Designing a minibinder against a polysaccharide pyruvyl transferase family protein

A surface built largely of loops, with aromatic rings and methionines lying among arginines and glutamates, poses a mixed chemical problem. A partner must cover the nonpolar groups while accommodating charges that are costly to take out of water. Here that surface belongs to a polysaccharide pyruvyl transferase family protein from Eubacteriales, possibly one domain of it, and the partner is a 91-residue minibinder.

Target sequence: MELTKQIGVLRNRKTLDGRKADRNKVNLEYWNFNENLGDLLAPVVTQWMLHRLGLDLSREAAKPCHLMTIGSVLGLGVFDAVIWGSGVNSFAHVGRVTTQKGYRKLDIRAVRGPITAQVLRENGYTCPQIYGDPAILLPLIYPGRRPEKKKKYVVIDHYMKRKTTGDDRLSIRTGDYRTFLDKILEAEVVYSSSLHGIILAESYGVPSVFLRQGMEEEMLKYYDWYFATGRYEVRSATSLAEAKETEPMKLPELEELREGLLQSFPYDLWIGQKAGRRKCE

Starting binder: DKKKAKKLFKKVLKDLAKAIKAKKVKKLRKATIKFLKAFIKYFKSLGGKTRGFVFETKGRLRWVENNPDYDKETLQIILNEVIVDVEFFLV

The predicted pose of the binder on its target:
């Protein structure tokens, strides 16, 4: 994709996956190139927020734009965007934000965590202190069946690991979040190399241990999550054997983060600033 | 040199596109490795702001080289991530 200096309209005409953006709608931007459950939750959570006011993504918007919600996709696009909960993926992507600040406009309503926020503020963006991955709202969307604990643990491998099958494995390569969450809820603890495996387990009150399997460059997003919840002493393991001997992280208190996300969702993109105020009060 | 590295990268990108269409895992794996190596060489020659992407792509190359049983889906995931970077810098 070539950057043009001519007009911002040309940059804004394409979606993240290279398709033509709809000029009359909010274009939800997420990583949809493959099944990775965390990324695929973006439409689930966004549509749920909209449905609370009788809206949906297909409706013509008062403020047509690009919107990023869930995912480490913030630095990937070249289009102007509204940001609600997205974050920077890796240390390599800090450099992308630096390069983009000269032309990319961001309307930041919330970000995944304080590391993403610092990167944005250092690059001249106004960034509120509203943190949280919107996936933490999933218990409001699907409370789960809350089965008896049938398993001592489950392992959620990094999406690049080929062997994700077995009785003790739960694959992140799915779009079926209900089944995925039900399997998490059956376990006493989750050993996860997937960021969203950690976030979802902890969002449902299931303890987790960060099992490092990914590239070192990706560590930024994990610390971004833990720091967003006030947990600065991060424990992790580099093998399943070590993980079983590692005390799980203290479960986070998510009520304040959830309230911040619920109150900051950009409904004005669809209905304008004043149109929904009376109903939502 | 930068000019030679760019020419090799463009050639390897064409070969990768053919390997994707052929749908044979062994061909795709070989083409992926060649592509990642050419990416590293070319983007290294650009210097400066590409260092993070070079480092990240070296990690992806190590993953592919250390996992000979990667299937087409897994190789395609790696390629999609790198192609987004290419589009940012080359077009």
């Amino acid at each position: 994709m070539e950057l043009t200096k001519q007009i911002g309209v040309l940059r804004n005409r394409k979606t993240l996956d290279g398709r033509k953006a709809d000029r009359n709608k909010v274009n939800l931007e997420y990583w949809n190139f493959n099944e990775n459950l965390g990324d695929l939750l973006a439409p689930v959570v966004t549509q749920w927020m909209l449905h609370r006011l009788g809206l949906d993504l297909s409706r013509e918007a008062a403020k047509p734009c690009h919107l990023m919600t869930i995912g480490s996709v913030l630095g990937l696009g070249v289009f102007d965007a509204v940001i609600w909960g997205s974050g920077v993926n890796s240390f390599a992507h800090v450099g992308r934000v630096t390069t983009q600040k000269g032309y990319r406009k961001l309307d930041i309503r919330a970000v995944r965590g304080p590391i993403t926020a610092q990167v944005l503020r250092e690059n001249g963006y106004t960034c509120p202190q509203i943190y949280g991955d919107p996936a933490i709202l999933l218990p409001l969307i699907y409370p789960g069946r809350r089965p008896e604990k049938k398993k001592k643990y489950v392992v959620i491998d990094h999406y690049m690991k080929r062997k994700t099958t077995g009785d003790d494995r739960l694959s992140i390569r799915t779009g079926d979040y209900r089944t995925f969450l039900d399997k998490i809820l059956e376990a006493e603890v989750v050993y996860s190399s997937s960021l969203h495996g950690i976030i979802l387990a902890e969002s449902y009150g299931v303890p987790s241990v960060f099992l490092r399997q990914g590239m070192e460059e990706e560590m930024l997003k994990y610390y971004d999550w833990y720091f967003a919840t006030g947990r600065y002493e991060v424990r992790s393991a580099t093998s399943l054997a070590e993980a079983k001997e590692t005390e799980p992280m203290k479960l986070p208190e998510l009520e304040e983060l959830r309230e911040g996300l619920l109150q900051s969702f950009p409904y004005d993109l669809w209905i304008g600033q004043k149109a929904g105020r009376r109903k939502c009060e | 040199d930068k000019k030679k590295a760019k020419k090799l990268f463009k050639k390897v990108l064409k070969d990768l596109a053919k390997a994707i269409k052929a749908k044979k895992v062994k061909k795709l794996r070989k083409a992926t490795i060649k592509f990642l190596k050419a990416f590293i060489k070319y983007f290294k020659s650009l210097g400066g702001k590409t260092r993070g992407f070079v480092f990240e792509t070296k990690g992806r190359l190590r993953w592919v080289e250390n996992n000979p049983d990667y299937d087409k889906e897994t190789l395609q995931i790696i390629l999609n991530e790198v192609i987004v970077d290419v589009e940012f810098f080359l077009v």

All structures here are computed, and every judgment of binding rests on a prediction about the interface, with nothing measured. Each candidate carries mutations in the binder and is compared with the template, the best design so far, which is initially the starting binder.

Candidate 1. With G52L, predicted affinity falls. Binder G52, in helix 3, only grazes target A92, and the leucine variant has no reliable modelled placement. Glycine allows a close approach, so a branched side chain may simply lack room here.

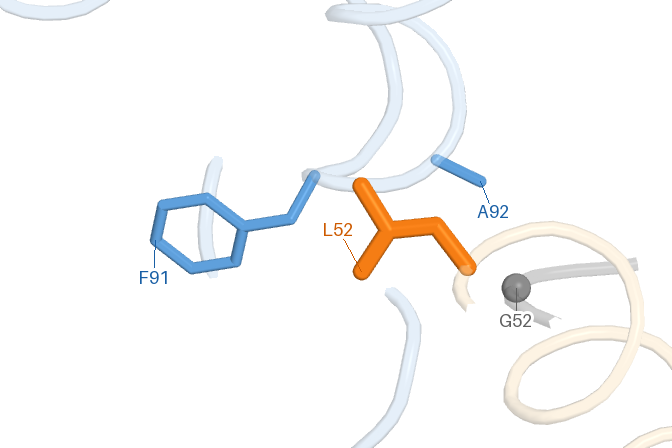
G52L is shown near target F91 and A92, with the old side chain gray, the new one orange and target residues blue, as in all the close-ups. Here and below, any dashes link polar atoms that lie close in one sampled model; the description keeps to bonds found in a majority of the models.

Candidate 2. W63Y+F88E ranks far worse. In the template, W63 of helix 3 lies against target M160, Q213, G214 and M215, while F88 of helix 4 rests on target V78, R96 and T99. The variant cannot be docked with confidence. One mutation shrinks a ring and the other puts a charge on a partly nonpolar patch, but their effects cannot be separated.

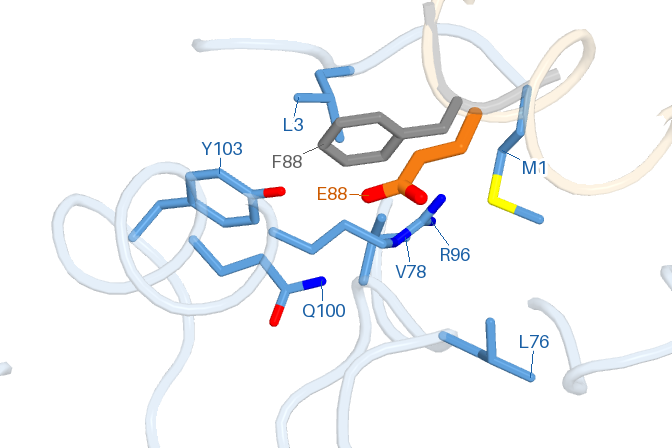
F88E, with the variant laid onto the template's pose, appears among target residues including L76, V78, R96 and Q100.

Candidate 3. Predicted affinity is much lower for Y70S. From a binder loop, Y70 both covers target M160 and hydrogen-bonds to its backbone. Serine retains a hydroxyl but probably lacks the reach and surface for either job, and no dependable pose emerges.

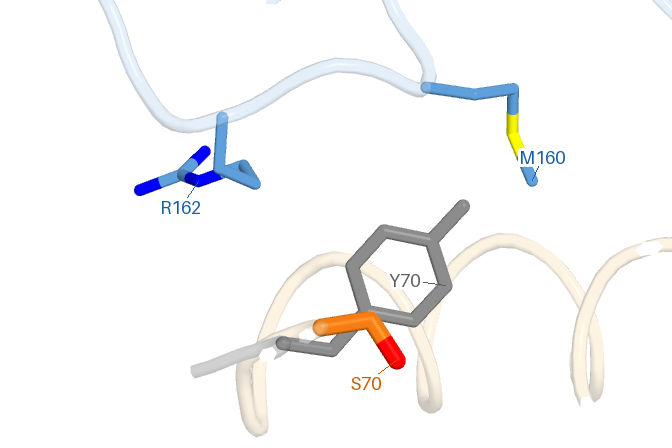
Y70S is shown with target M160 and R162.

Candidate 4. I77R ranks worse. Binder I77, in helix 4, nestles against target N34 and Y159; with arginine, the placement becomes uncertain. A long, charged side chain plausibly fits poorly where a compact hydrocarbon sat, especially with target R173 nearby.

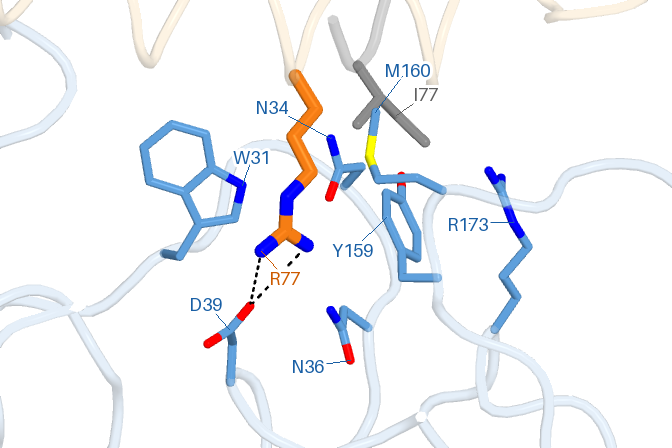
I77R is shown among target residues including N34, Y159, M160 and R173.

Candidate 5. E73Q lowers predicted affinity. E73, in helix 4, makes only marginal contact with target R173, yet its neutral counterpart yields no trustworthy complex. Since the two side chains are nearly the same shape, lost electrostatic attraction is a reasonable explanation.

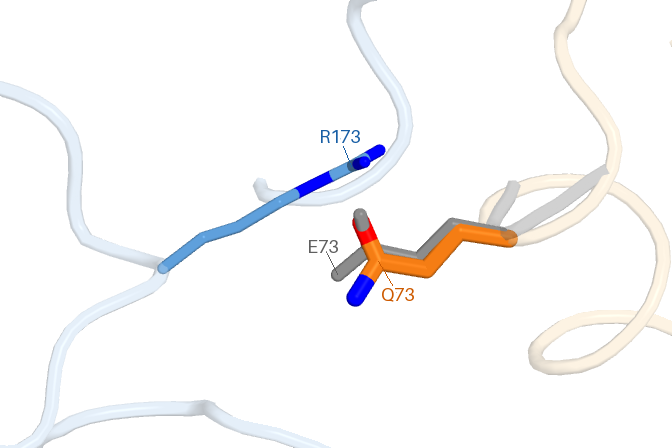
E73Q is shown near target R173, with the variant superimposed on the template's pose.

Candidate 6. For V84F, predicted affinity is lower. The valine, in helix 4, fits against target W31 and L76, whereas the phenylalanine variant has no well-defined pose. Both residues are hydrophobic, which suggests that size or shape is the constraint.

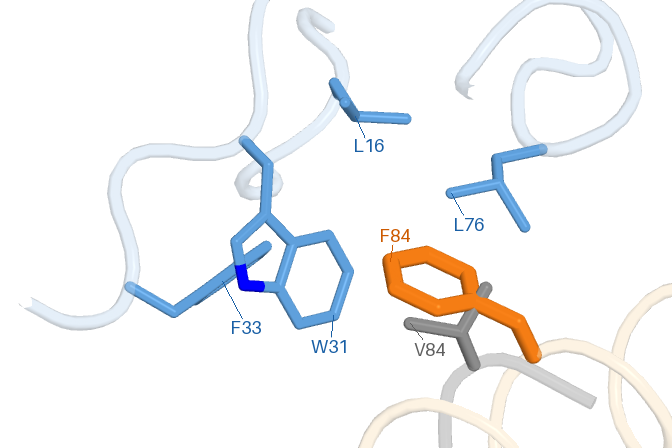
V84F is shown with target L16, W31, F33 and L76.

Candidate 7. N80E ranks worse than the template. Binder N80, also in helix 4, leans on the rings of target W31 and F33. Glutamate leaves the binding arrangement unresolved, perhaps because a carboxylate pays more than a neutral amide to shed water beside aromatic rings.

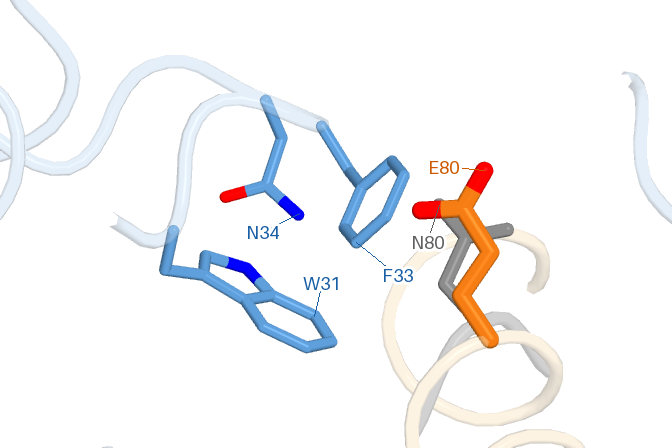
N80E is shown with target W31, F33 and N34.

Candidate 8. Predicted affinity falls with F55I. The ring of F55, in helix 3, lies against target E217, and the isoleucine variant finds no convincing placement. Branching close to the backbone may be awkward here, though the contacts do not establish a cause.

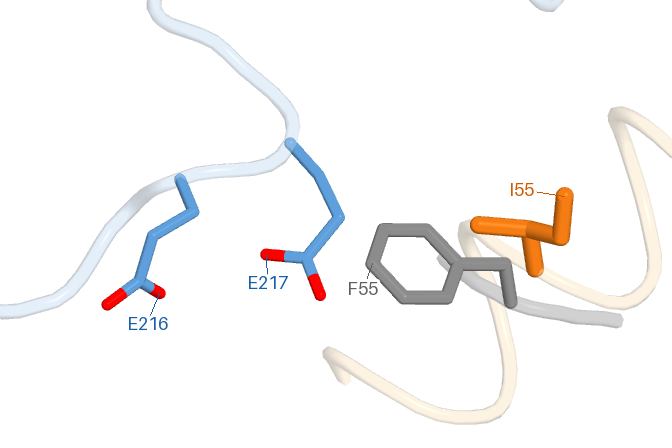
F55I is shown beside target E216 and E217.

Candidate 9. V91A ranks worse. V91, the binder's last residue, has no persistent contact with the target, and the alanine variant gives no reliable pose. The contacts leave this result unexplained.

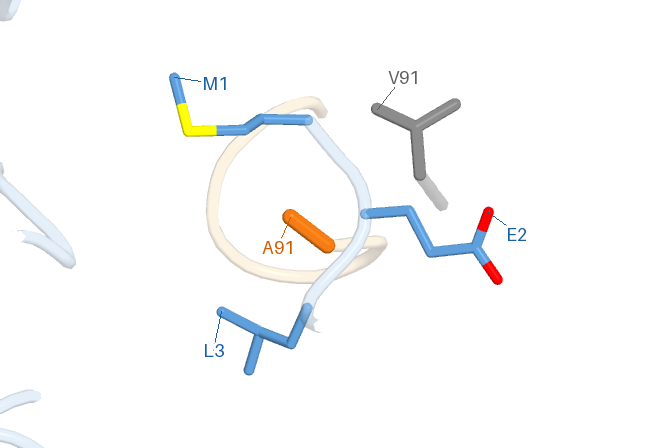
V91A, overlaid on the template's pose, is shown with target M1, E2 and L3.

Candidate 10. With F55I+T74P, predicted affinity drops sharply. In the template, F55 touches target E217 and T74, in helix 4, hydrogen-bonds to target R173; the double mutant cannot be placed confidently. F55I alone costs less, so proline probably adds to the damage. It lacks threonine's hydroxyl and can also disturb a helix.

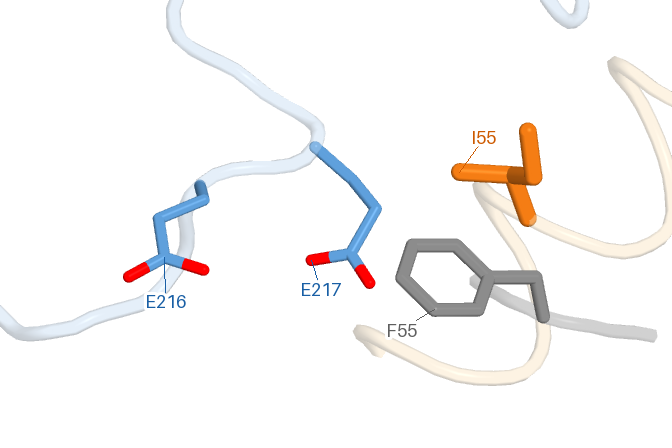
F55I is shown with target E216 and E217.

Candidate 11. D71L gives lower predicted affinity. The loop residue D71 sits at the fringe of target R162 and R173, and the pose becomes doubtful with leucine. As at binder position 73, removing an acid near arginines may sacrifice attraction even without a close contact.

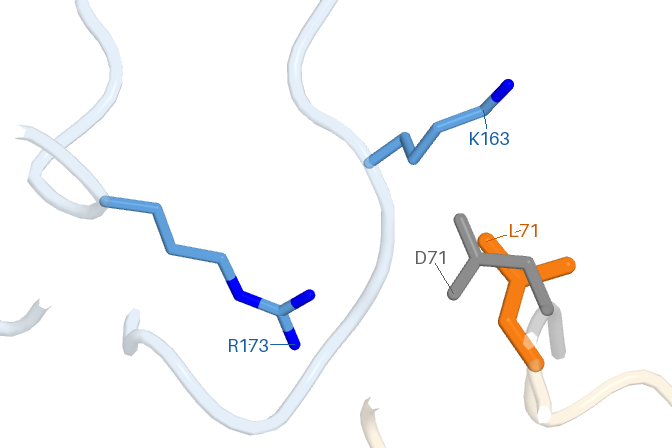
D71L is shown near target K163 and R173.

Candidate 12. A38S+T74D ranks far better. Position 38, in helix 2, has no lasting target contact as either residue. At position 74, threonine's hydrogen bond to target R173 gives way to salt bridges with both R162 and R173. The pose also shifts: binder R62 pairs with target E216 and F55 reaches E218, while binder W63 and F88 leave target G214 and T99, respectively. A carboxylate shared between arginines is the likeliest source of the gain, although neither mutation is tested alone. Both are carried forward in the new template.

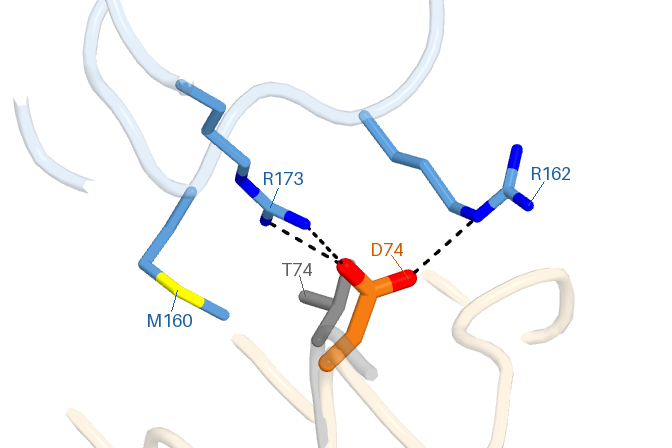
T74D is shown with target M160, R162 and R173.

Candidate 13. Predicted affinity is far lower with W63V. In the current template, W63 spreads across target H158, M160 and M215 and hydrogen-bonds to the backbone of E216. Valine has neither the broad ring nor a side-chain donor, and no credible pose is found. The isolated mutation suggests that tryptophan is an anchor, consistent with candidate 2.

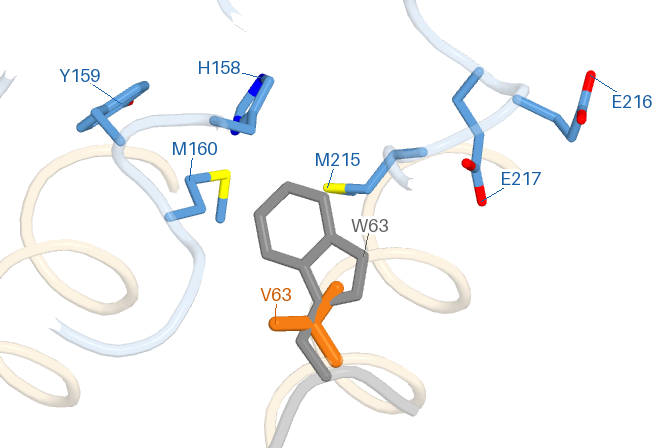
W63V is shown among target residues including H158, M160, M215 and E216.

Candidate 14. R62N leaves predicted affinity about the same. R62, in helix 3, lies against target E216 and forms a salt bridge with it, while asparagine hardly reaches it. The ion pair apparently adds little, perhaps because water competes well for both charges. The template keeps arginine.

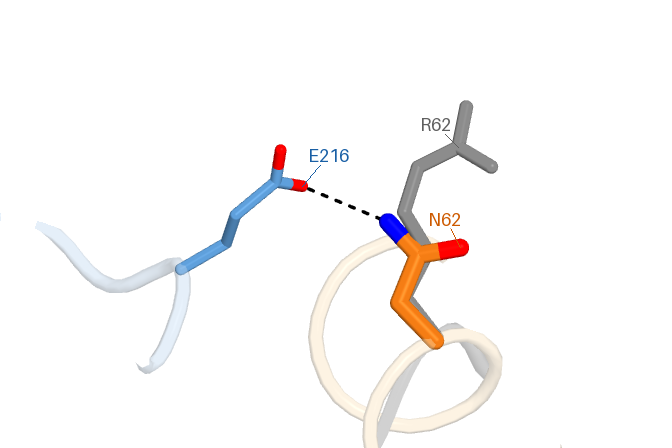
R62N is shown beside target E216.

Candidate 15. Y70N ranks far worse. Y70 now lies against target R162 as well as M160, still bonding to the M160 backbone, and the asparagine variant has no secure placement. Like serine, asparagine can hydrogen-bond but is short, so the two results point to a need for tyrosine's ring and reach.

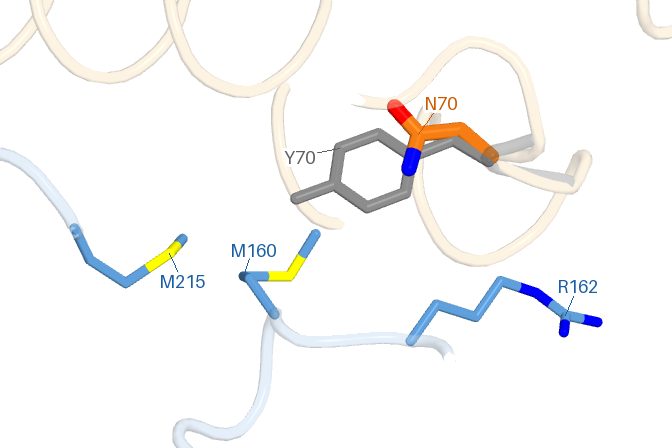
Y70N, set onto the template's pose, is shown with target M160, R162 and M215.

Candidate 16. F55R ranks about level with the template. Phenylalanine rests on target E217 and E218, whereas arginine makes no sustained contact despite its complementary charge. The ring thus seems dispensable in this template, and the earlier loss with isoleucine may reflect that residue's shape or the earlier pose. The mutation is not kept.

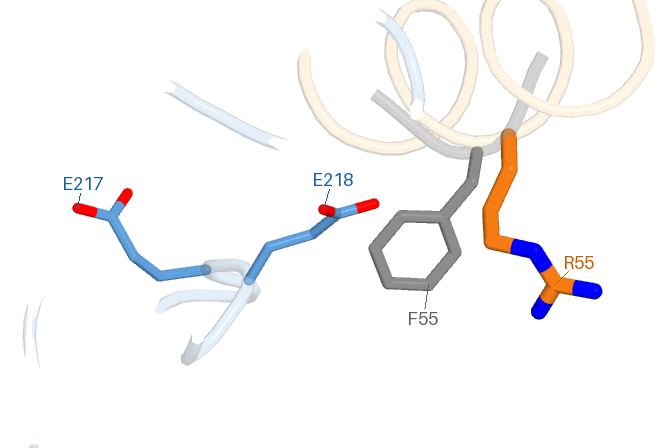
F55R is shown near target E217 and E218.

Candidate 17. With F53D, predicted affinity rises. F53, in helix 3, lies against target A92 and R96; aspartate trades that packing for a salt bridge to R96. Elsewhere, binder E73 pairs with target R173 and F88 meets Q100, while F55 loses E217. Charge pairing seems to suit this spot better than an aromatic cover, though the other adjustments may contribute. The mutation is kept.

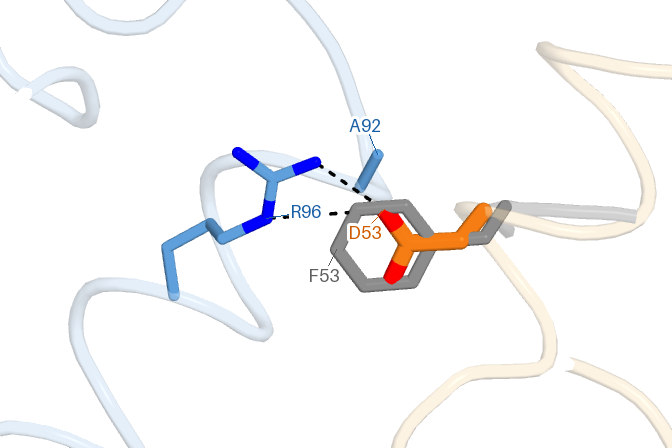
F53D is shown with target A92 and R96.

The best design overall is candidate 17, which carries A38S+F53D+T74D. It ranks far better than the starting binder, and its interface is predicted with confidence.

Final binder: DKKKAKKLFKKVLKDLAKAIKAKKVKKLRKATIKFLKSFIKYFKSLGGKTRGDVFETKGRLRWVENNPDYDKEDLQIILNEVIVDVEFFLV

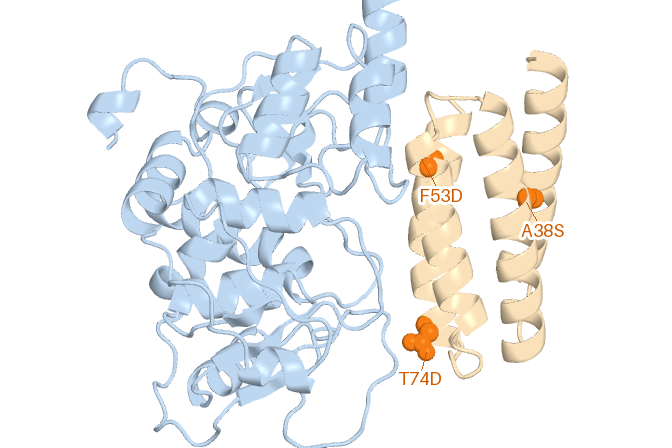
The whole final complex is shown with the target pale blue, the binder pale orange and the side chains that differ from the start as orange spheres.

The predictions favor a binder that meets this target's arginines with acids. Binder D69, D71, E73 and D74 gather around target R162 and R173, while binder D53 and D85 pair with target R96. Offering a positive charge to the target's glutamates, from binder position 55 or 62, shows no clear benefit.

They also favor large aromatics that can hydrogen-bond, binder W63 and Y70, over the target's M160 loop. Along helix 4, compact I77 and V84 and neutral N80 suit the patch formed by target W31, F33, N34, L76 and Y159. Binder F88 covers target V78, though its contribution is never isolated. The changes to avoid, by these predictions, are shrinking 63 or 70, adding bulk at 52 or 84, introducing charge at 77 or 80, and removing it at 71 or 73. Isoleucine at 55, alanine at 91 and probably proline at 74 are disfavored as well.